# Changes to an antibody Fv directed at the ADP-ribose pyrophosphatase YjhB

Target, the NUDIX-family protein YjhB from Actinomycetota (possibly one domain of it): MSSLGTPDPHPGWLSEEDLTHVRHRLPLLYVEAIPVRQADDGSVTEVGLLLRADAGGSFKRTIVSGRVLYAETVRAALLRHLEKDLGPMAFPRLPASPAPFTVAEYFPLPGMGRFSDERQHAVSLVFVVPVAGRCDPRQDALELTWLSPEEAVSPTVTAELEGGRGALIRSAMAHVGALD

Starting antibody Fv: VH: EVQLQESGPSLVKPSQTLSLTCSVTGDSDDSDLTSWIRKFPGNKLEYMGYISLFGRTSYHPSLKSRISITRDTSKNQYYLQLNSVTTEDTATYYCAREPVEYWGQGTSVTVSS VL: DIVLTQSPATLSVTPGDSVSLSCRASQSVDNLLHWYQQKSHESPRLLIKYASERLSGIPSRFSGSGSGTDFTLSINSVETEDFGMYFCQQLYTENGTFGGGTKLEIK

A model of the two together, with the target as the first chain:
């Protein structure tokens, strides 16, 4: 937990019991952010990947991710999860009307789609987000690693990415023109 | 365009609590922090602390025991409270947005008997 | 705490001179170093953020450079409205430290 203060509660917050119930009955809306660094000319030079421990004690790489709450805008959810995962000093550069570069659908069982999440069916709006400030991973994240785009799409790194997100990172890097 | 305006007393007695208000206009969907910064006689600047867009606070270690930064999002106002002031708290107080692109005009506070 | 040391403390110049102001950090702050100008009776004004990124509306005679521990604000051909105080600030830590300032004054 943050030792410096508690975020304001959101009226759409679900208890763990209610969330578990909803996860079995509805697809959930997520936002995901791939944090990047830029050179002075705007080209992407680094991609930020988070390290988390799963329930079995294994370490998996992932990106900034979280639910959009009832009555919360996509932009507000994105900012909330960026602060949650990267800290308040990350200073993301978001436009007033951010657009996702893709939609990712996560399914709880293998073979149901490109991406998986054993907990739920989720539909995710995925963004590439430049961050100018110091990122200090908090909450459940163990560390943040900055990789070149070439390194981020390498077989070693993509094998570590949770839920099929290796393909997502590759799509993101192609989208911003960081490959080839 | 974001505009910030500080308000509060210009004179406070030692041992009292200094309370200042920052009123923000033109603000929407920014990812910036709201900070309080003070300038002492002699042109020294001190970063006092911030409150994040989502309510997290951080304070300068030397002030941590007597400072509080809060907000009222419905009024778009941010508040500084500094307890147990001494004459060494005499300064011009600014609120600002981080990375500090927008500063208030500043309000001069004298702590004196 | 990160200490920022600005030098020189005072710089006396004639309009038209080109100058460099130094800010040195006691440990690396990456590029998270910002430059401010403050004239008498005014609020600080941000000139350069992230070491080299000039804000919109700031004259092109101002430029910033450096990374890590050593940073420079350059002013090519100082104009009369440029005289005043200049501060650097690091925002690498939550305690956003300011330097002691450089006074730019007319010779």
């Amino acid at each position: 937990m943050s030792s410096l203060g508690t975020p304001d509660p959101h009226p759409g917050w679900l208890s763990e019991e209610d969330l578990t119930h909803v996860r079995h009955r509805l697809p959930l809306l997520y936002v995901e952010a791939i944090p990047v660094r830029q050179a002075d000319d705007g080209s992407v030079t680094e991609v930020g990947l988070l390290l988390r421990a799963d329930a079995g004690g294994s370490f998996k790489r992932t990106i900034v991710s979280g639910r959009v709450l009832y009555a919360e805008t996509v932009r507000a959810a994105l900012l909330r999860h960026l602060e949650k995962d990267l800290g308040p000093m990350a200073f993301p550069r978001l436009p007033a009307s951010p657009a996702p570069f893709t939609v990712a659908e996560y399914f709880p069982l293998p073979g149901m789609g490109r991406f998986s999440d054993e907990r739920q069916h989720a539909v995710s709006l995925v963004f590439v987000v430049p961050v100018a400030g110091r990122c200090d991973p908090r909450q459940d994240a163990l560390e943040l690693t900055w990789l070149s785009p070439e390194e981020a799409v390498s077989p070693t790194v993509t094998a570590e990415l949770e839920g099929g997100r290796g393909a997502l990172i590759r799509s993101a890097m192609a989208h911003v023109g960081a490959l080839d | 365009e974001v505009q910030l305006q500080e308000s509060g007393p210009s004179l406070v007695k030692p041992s009292q609590t200094l309370s200042l208000t920052c009123s923000v206009t033109g603000d929407s969907d920014d990812s910036d922090l709201t900070s309080w910064i003070r300038k002492f006689p002699g042109n020294k600047l001190e970063y006092m602390g911030y409150i994040s867009l989502f309510g997290r606070t951080s304070y300068h270690p030397s002030l941590k025991s007597r400072i509080s930064i809060t907000r009222d999002t419905s009024k778009n106002q941010y508040y500084l409270q500094l307890n147990s002031v001494t004459t060494e708290d005499t300064a011009t107080y600014y609120c600002a947005r981080e990375p500090v692109e927008y500063w208030g005009q500043g309000t001069s506070v004298t702590v004196s008997s | 705490d990160i200490v920022l040391t600005q030098s020189p403390a005072t710089l006396s110049v004639t309009p038209g001179d080109s100058v460099s102001l130094s800010c040195r950090a006691s440990q690396s702050v990456d590029n998270l170093l910002h430059w401010y100008q403050q004239k008498s009776h005014e609020s600080p004004r941000l000139l350069i953020k992230y070491a080299s990124e000039r804000l919109s509306g700031i004259p092109s005679r101002f430029s910033g450079s450096g990374s890590g521990t050593d940073f420079t604000l350059s002013i090519n051909s100082v104009e009369t409205e440029d005289f005043g105080m200049y501060f650097c600030q690091q925002l690498y830590t939550e305690n956003g430290t300011f330097g002691g300032g450089t006074k730019l004054e007319i010779k």

The site spans helical residues between Arg75 and Lys84, the loop from Pro88 to Arg93, and loop residues near Asp8 and Arg134. It combines charged side chains with a nonpolar patch formed by Pro88, Met89 and Phe91.

Antibody residues carry H: (heavy chain) or L: (light chain) and are numbered sequentially along each chain; unprefixed residues belong to the target. Every structure and binding outcome here comes from computation, with no experimental measurement.

## Round 1: H:tyrosine 50 to arginine, H:serine 52 to tyrosine, L:leucine 32 to methionine

In CDR-H2, H:Tyr50 rests on Pro88 and Met89, and H:Ser52 hydrogen-bonds to Glu83. In CDR-L1, L:Leu32 lies against Gly133 and Arg134. The variant ranks far lower than the starting design.

L:Met32 keeps the leucine's contacts, but H:Arg50 reaches only Met89, and H:Tyr52 trades the hydrogen bond for contact with Pro88. The salt bridge from L:Glu94 to Arg138 also disappears. Charge beside the nonpolar patch and bulk at H:52 are plausible causes.

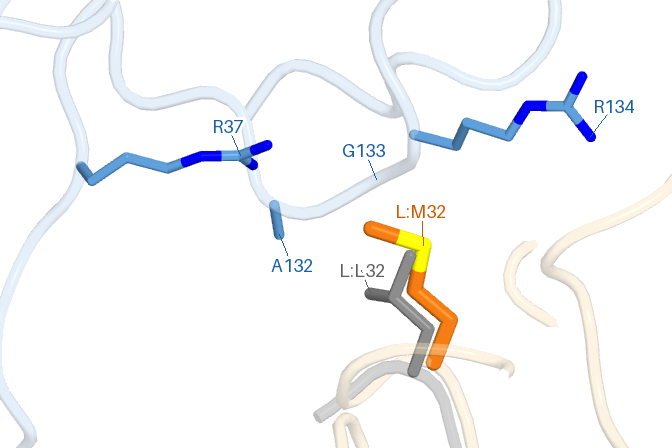
L:leucine 32 to methionine near Gly133 and Arg134, with the old side chain gray, the new one orange and target residues blue. Each close-up shows one of several predicted models, with close polar atoms joined by dashes; the text goes by what most predictions agree on, which may be fewer bonds.

## Round 2: H:serine 58 to aspartate, L:leucine 32 to proline, L:tyrosine 92 to phenylalanine

H:Ser58 has no stable target contact. L:Leu32 and L:Tyr92, in CDR-L3, both meet Arg134, the tyrosine also through a backbone hydrogen bond. Computed binding goes down sharply.

The complex cannot be modelled reliably, so new contacts are unknown. Proline, which restricts the backbone, may distort CDR-L1.

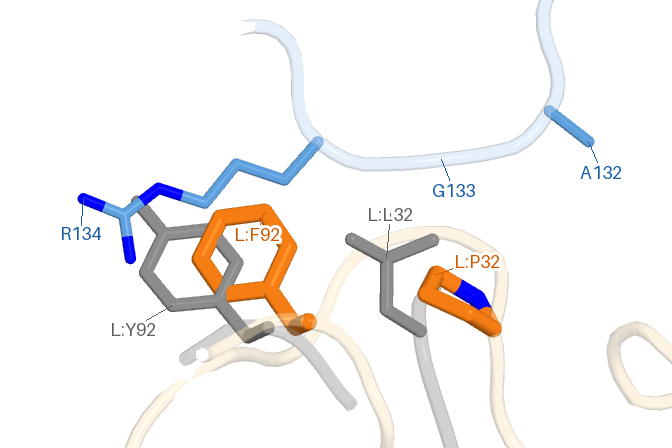
L:leucine 32 to proline and L:tyrosine 92 to phenylalanine, with Ala132, Gly133 and Arg134.

## Round 3: H:aspartate 30 to serine, H:tyrosine 50 to glutamate, H:threonine 57 to asparagine

H:Asp30, in CDR-H1, grazes Arg75 and Leu79, H:Thr57 grazes Leu4 and Gly5, and H:Tyr50 covers Pro88 and Met89. The result is a predicted loss.

The antibody shifts, and H:Ser30 makes backbone hydrogen bonds with Arg75 and Leu94. Neither H:Glu50 nor H:Asn57 holds a contact, and the links from H:Ser52 to Glu83 and L:Glu53 to Arg93 break. Glutamate is probably a poor partner for the nonpolar patch.

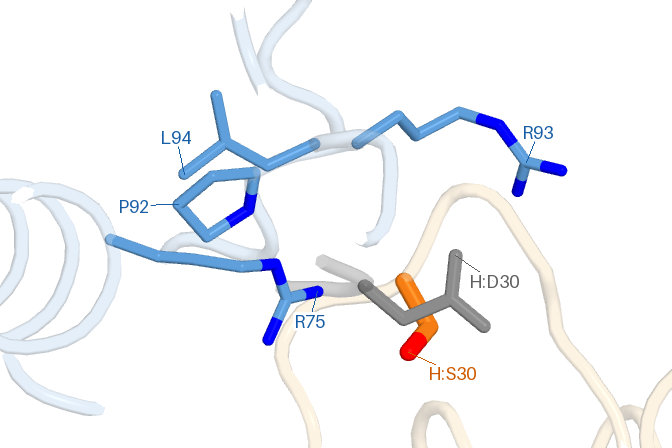
H:aspartate 30 to serine near Arg75 and Leu94, with the old binder laid onto the new pose.

## Round 4: H:arginine 56 to serine, L:glutamate 53 to glutamine, L:glutamate 94 to proline

H:Arg56 leans on Pro88, near the like charge of Arg138. L:Glu53 forms a salt bridge with Arg93, while L:Glu94 forms one with Arg138 and touches Met89. This combination ranks worse.

All three replacements make only glancing contact. Losing the salt bridges likely outweighs any relief of repulsion.

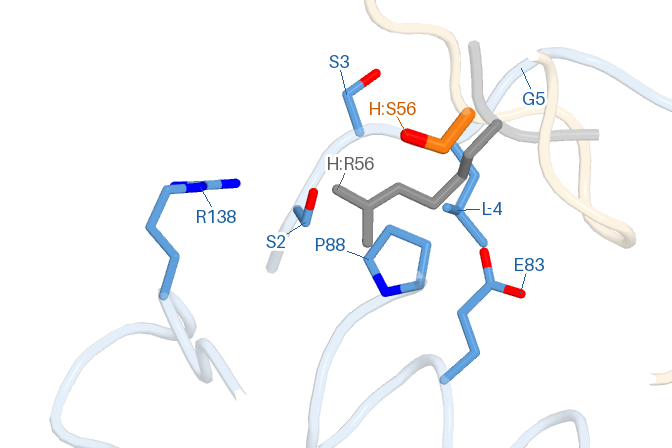
H:arginine 56 to serine, with Glu83, Pro88 and Arg138.

## Round 5: H:leucine 33 to tyrosine, H:tyrosine 50 to isoleucine, L:tyrosine 92 to asparagine

H:Leu33 sits on Pro88 and Phe91, H:Tyr50 on Pro88 and Met89, and L:Tyr92 on Arg134. The variant is a much poorer predicted binder.

No dependable binding arrangement emerges. Reshaping both heavy-chain residues at once may spoil the fit around Pro88.

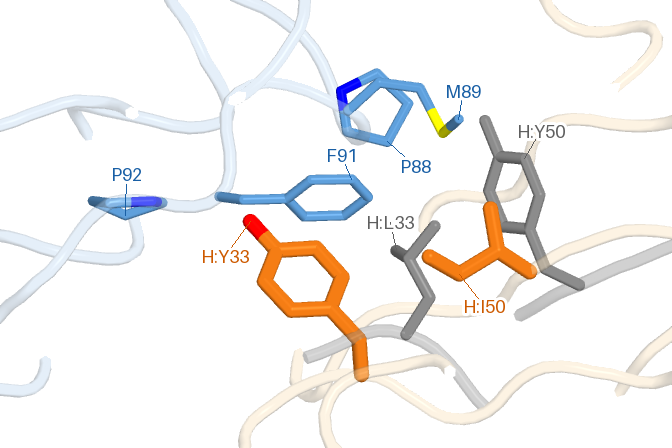
H:leucine 33 to tyrosine and H:tyrosine 50 to isoleucine, with Pro88, Met89 and Phe91.

## Round 6: H:aspartate 30 to isoleucine, H:arginine 56 to serine, L:tyrosine 92 to glutamate

H:Asp30 skims Arg75 and Leu79, H:Arg56 meets Pro88, and L:Tyr92 holds Arg134 by ring and backbone. Computed binding stays about level.

H:Ile30 remains peripheral, H:Ser56 leaves Pro88, and L:Glu92 keeps the backbone hydrogen bond. Neither the arginine nor the tyrosine ring seems essential, which points to the light-chain changes as the problem in round 4.

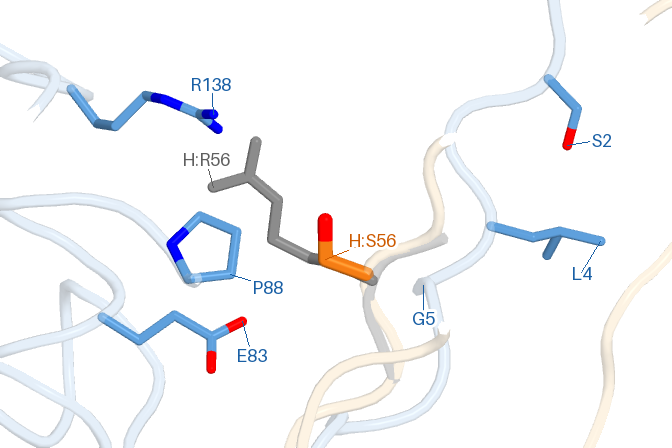
H:arginine 56 to serine, with Gly5, Glu83, Pro88 and Arg138.

## Round 7: H:tyrosine 50 to glutamate, H:serine 52 to aspartate, L:leucine 32 to phenylalanine

The original residues engage Pro88 and Met89 (H:Tyr50), Glu83 (H:Ser52), and Gly133 and Arg134 (L:Leu32). A large predicted loss follows.

The antibody's placement is too uncertain to assign contacts. Aspartate at H:52 would be expected to repel Glu83, and glutamate again removes the ring from H:50.

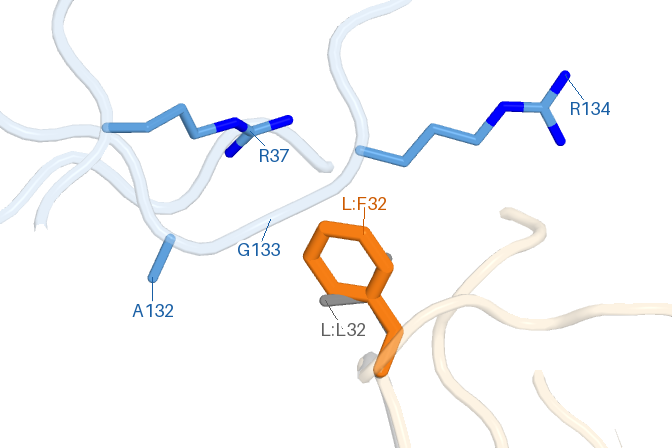
L:leucine 32 to phenylalanine near Gly133 and Arg134, with the variant laid onto the earlier design's pose.

## Round 8: H:proline 99 to tyrosine, L:glutamate 53 to glutamine, L:glutamate 94 to phenylalanine

H:Pro99, in CDR-H3, presses against Phe91, and the glutamates pair with Arg93 and Arg138. The design ranks far worse.

There is no trustworthy model of this complex. The acids removed in round 4 are missing again, and tyrosine may crowd Phe91.

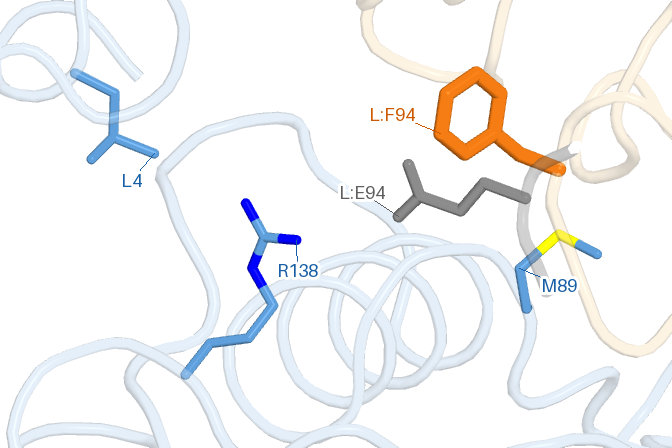
L:glutamate 94 to phenylalanine, with Leu4, Met89 and Arg138.

## Round 9: H:aspartate 30 to asparagine, H:phenylalanine 54 to leucine, L:serine 52 to asparagine

H:Phe54, in CDR-H2, lies across Leu79, Arg80 and Glu83, with a backbone hydrogen bond to Asp8. H:Asp30 brushes Arg75 and Leu79, and L:Ser52 brushes Asp40. Computed binding goes up markedly, and all three changes are carried forward.

H:Leu54 settles against Arg80, Glu83 and Lys84, and the backbones of both H:Leu53 and H:Leu54 now hydrogen-bond to Glu83. The asparagines remain marginal, and L:Leu32 loses Arg134. A smaller side chain at H:54 may seat the loop better on the helix, although that change is not tested alone.

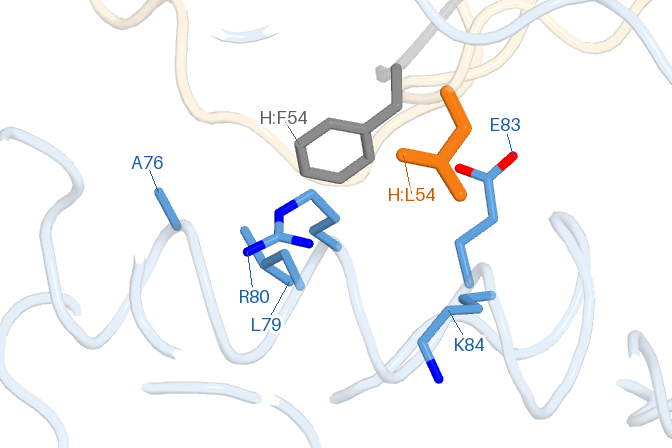
H:phenylalanine 54 to leucine, with Leu79, Arg80, Glu83 and Lys84.

## Round 10: H:asparagine 30 to proline, H:tyrosine 50 to phenylalanine, H:glutamate 98 to threonine

In the best design so far, H:Asn30 only just reaches Leu79, H:Tyr50 rests on Pro88, and H:Glu98 grazes Phe91. The variant ranks higher, and its changes are kept.

H:Pro30 fits against Leu79 and H:Phe50 covers both Pro88 and Met89, while H:Thr98 stays peripheral. L:Asn52 gains a hydrogen bond to Asp40 and L:Leu32 recovers Arg134, though L:Leu91 loses Phe91. Better matching of nonpolar surfaces plausibly contributes.

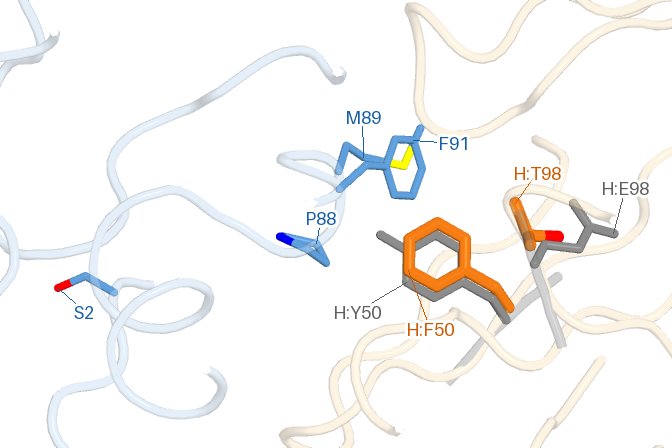
H:tyrosine 50 to phenylalanine and H:glutamate 98 to threonine, with Pro88, Met89 and Phe91.

## Round 11: H:aspartate 29 to serine, H:proline 30 to valine, H:serine 52 to asparagine

H:Asp29 now forms a salt bridge with Arg75, H:Pro30 meets Leu79, and H:Ser52 bonds to Glu83. Against the round 10 design, the predicted loss is large.

The antibody moves, leaving H:Ser29 with a backbone hydrogen bond to Arg75 and H:Val30 with no lasting contact. H:Asn52 still bonds to Glu83 and H:Arg56 gains a salt bridge to it, but the backbone bonds from H:Leu53 and H:Leu54 vanish. The geometry around Glu83 seems to matter more than simply having partners for it.

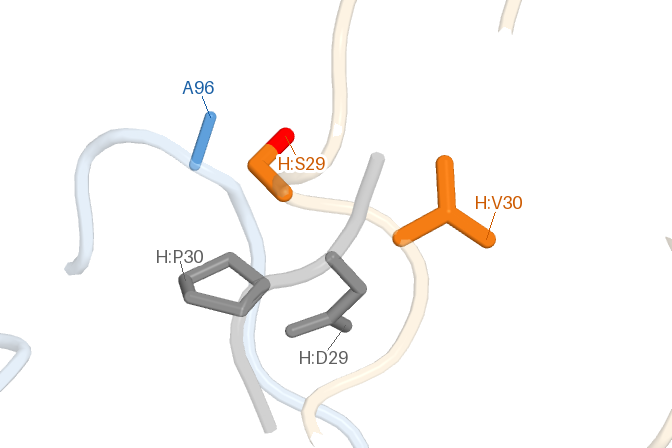
H:proline 30 to valine and H:aspartate 29 to serine, with Ala96 and the old binder laid onto the new pose.

## Round 12: H:arginine 56 to isoleucine, H:threonine 98 to isoleucine, L:leucine 91 to isoleucine

H:Arg56 sits on Pro88 near Arg138, H:Thr98 skims Phe91, and L:Leu91 contacts Met89. The ranking hardly moves, so the round 10 design stays.

H:Ile56 touches Pro88 and Arg138, H:Ile98 makes no steady contact, and L:Ile91 switches to Phe91. As in round 6, removing the like charge brings no evident benefit.

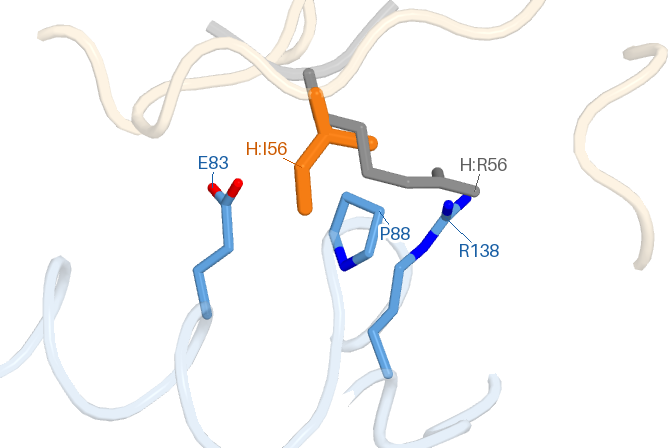
H:arginine 56 to isoleucine, with Glu83, Pro88 and Arg138.

## Round 13: H:proline 99 to leucine, L:asparagine 52 to lysine, L:tyrosine 92 to phenylalanine

H:Pro99 meets Phe91, L:Asn52 hydrogen-bonds to Asp40, and L:Tyr92 holds Arg134. Predicted binding is essentially unchanged, and the changes are not kept.

H:Leu99 and L:Phe92 preserve the old contacts, and L:Lys52 forms a salt bridge with Asp40. Each keeps its partner, which may explain the tie and suggests that L:Phe92 is not the main problem in round 2.

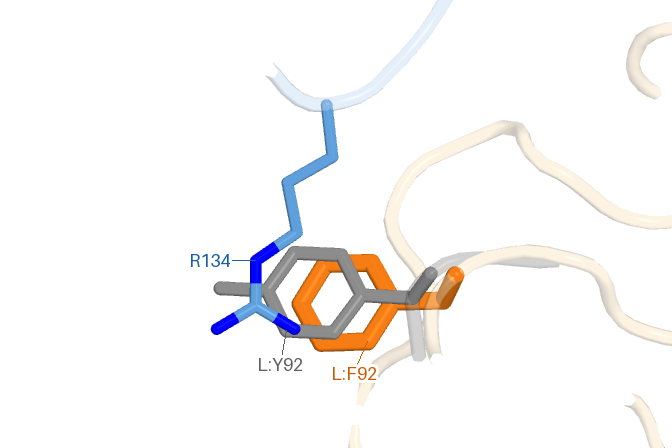
L:tyrosine 92 to phenylalanine, with Arg134.

## Round 14: H:leucine 53 to phenylalanine, H:leucine 54 to asparagine, L:tyrosine 92 to threonine

H:Leu53 lies on Leu79 and H:Leu54 on Arg80, Glu83 and Lys84, both with backbone bonds to Glu83. L:Tyr92 engages Arg134. The variant ranks about equal to the best design so far and does not replace it.

H:Phe53 extends to Ala76 and Arg80, and H:Asn54 bonds to the Arg80 backbone but leaves Lys84. L:Thr92 loses its backbone bond to Arg134, which instead gains partners in L:Ser28 and L:Asp30. The backbone bonds to Glu83 survive, perhaps explaining the tolerance.

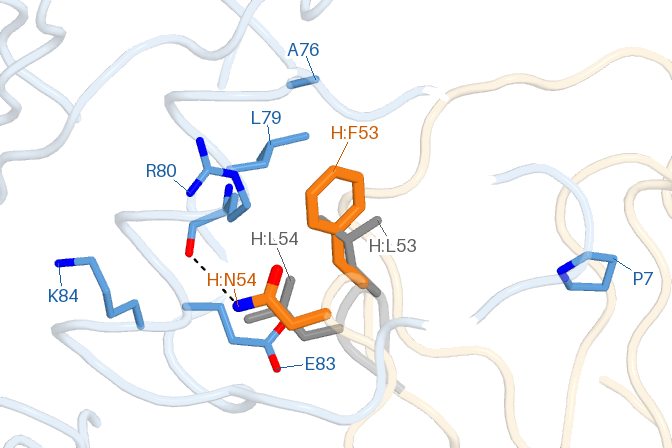
H:leucine 54 to asparagine and H:leucine 53 to phenylalanine, with Ala76, Leu79, Arg80, Glu83 and Lys84.

## Round 15: H:serine 52 to histidine, L:tyrosine 92 to isoleucine, L:threonine 93 to proline

H:Ser52 bonds to Glu83, L:Tyr92 holds Arg134, and L:Thr93 lightly touches Met89 and Arg134. Computed binding goes down steeply.

The modelled complex is unreliable. Histidine may be too large beside Glu83, or proline may bend CDR-L3.

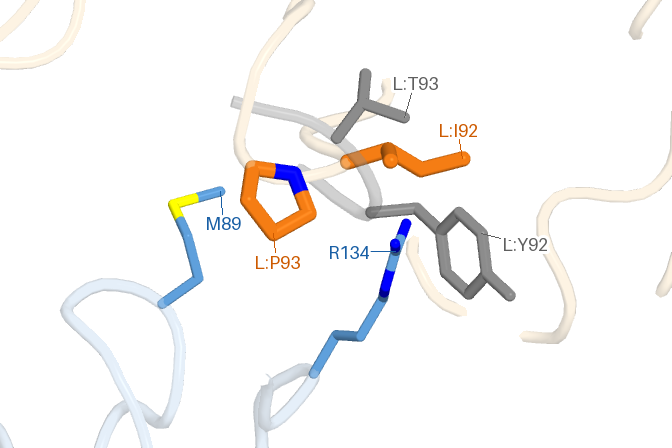
L:threonine 93 to proline and L:tyrosine 92 to isoleucine near Met89 and Arg134, with the variant laid onto the earlier design's pose.

## The final design

The round 10 design is the best overall, ranking far higher than the start with a confidently predicted interface. It carries H:Pro30, H:Phe50, H:Leu54, H:Thr98 and L:Asn52.

Final sequence: VH: EVQLQESGPSLVKPSQTLSLTCSVTGDSDPSDLTSWIRKFPGNKLEYMGFISLLGRTSYHPSLKSRISITRDTSKNQYYLQLNSVTTEDTATYYCARTPVEYWGQGTSVTVSS VL: DIVLTQSPATLSVTPGDSVSLSCRASQSVDNLLHWYQQKSHESPRLLIKYANERLSGIPSRFSGSGSGTDFTLSINSVETEDFGMYFCQQLYTENGTFGGGTKLEIK

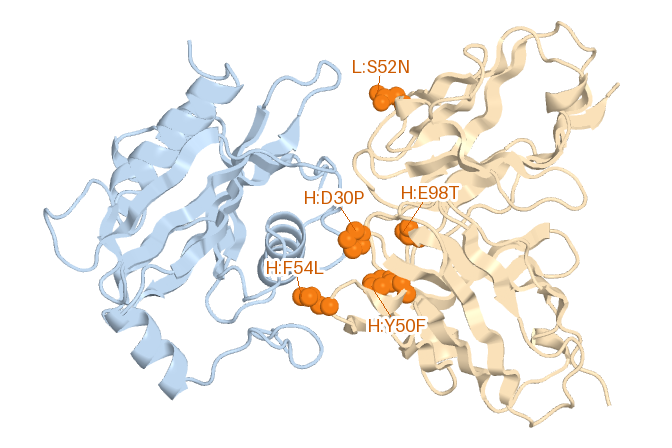
The final complex, with the target pale blue, the binder pale orange and side chains that differ from the start as orange spheres.

## What the target wants from a binder

The predictions favor nonpolar cover for Pro88, Met89 and Phe91: an aromatic ring at H:50, supported by leucine at H:33 and L:91 and proline or leucine at H:99. At the helix they favor proline at H:30 against Leu79, and serine at H:52 with the H:53 and H:54 backbones bonding to Glu83. Leucine or asparagine at H:54 is compatible with that arrangement.

Around this core, the preferred design keeps acids at H:29 and L:53 for Arg75 and Arg93, leucine at L:32 against Gly133 and Arg134, and a hydrogen-bond donor at L:52 for Asp40. H:56 and L:92 accept several kinds of side chain.

The predictions disfavor charge at H:50, replacing H:Ser52, new prolines at L:32 or L:93, and removing L:Glu53 and L:Glu94 together. Because every round combines changes, these preferences remain inferences about the individual positions.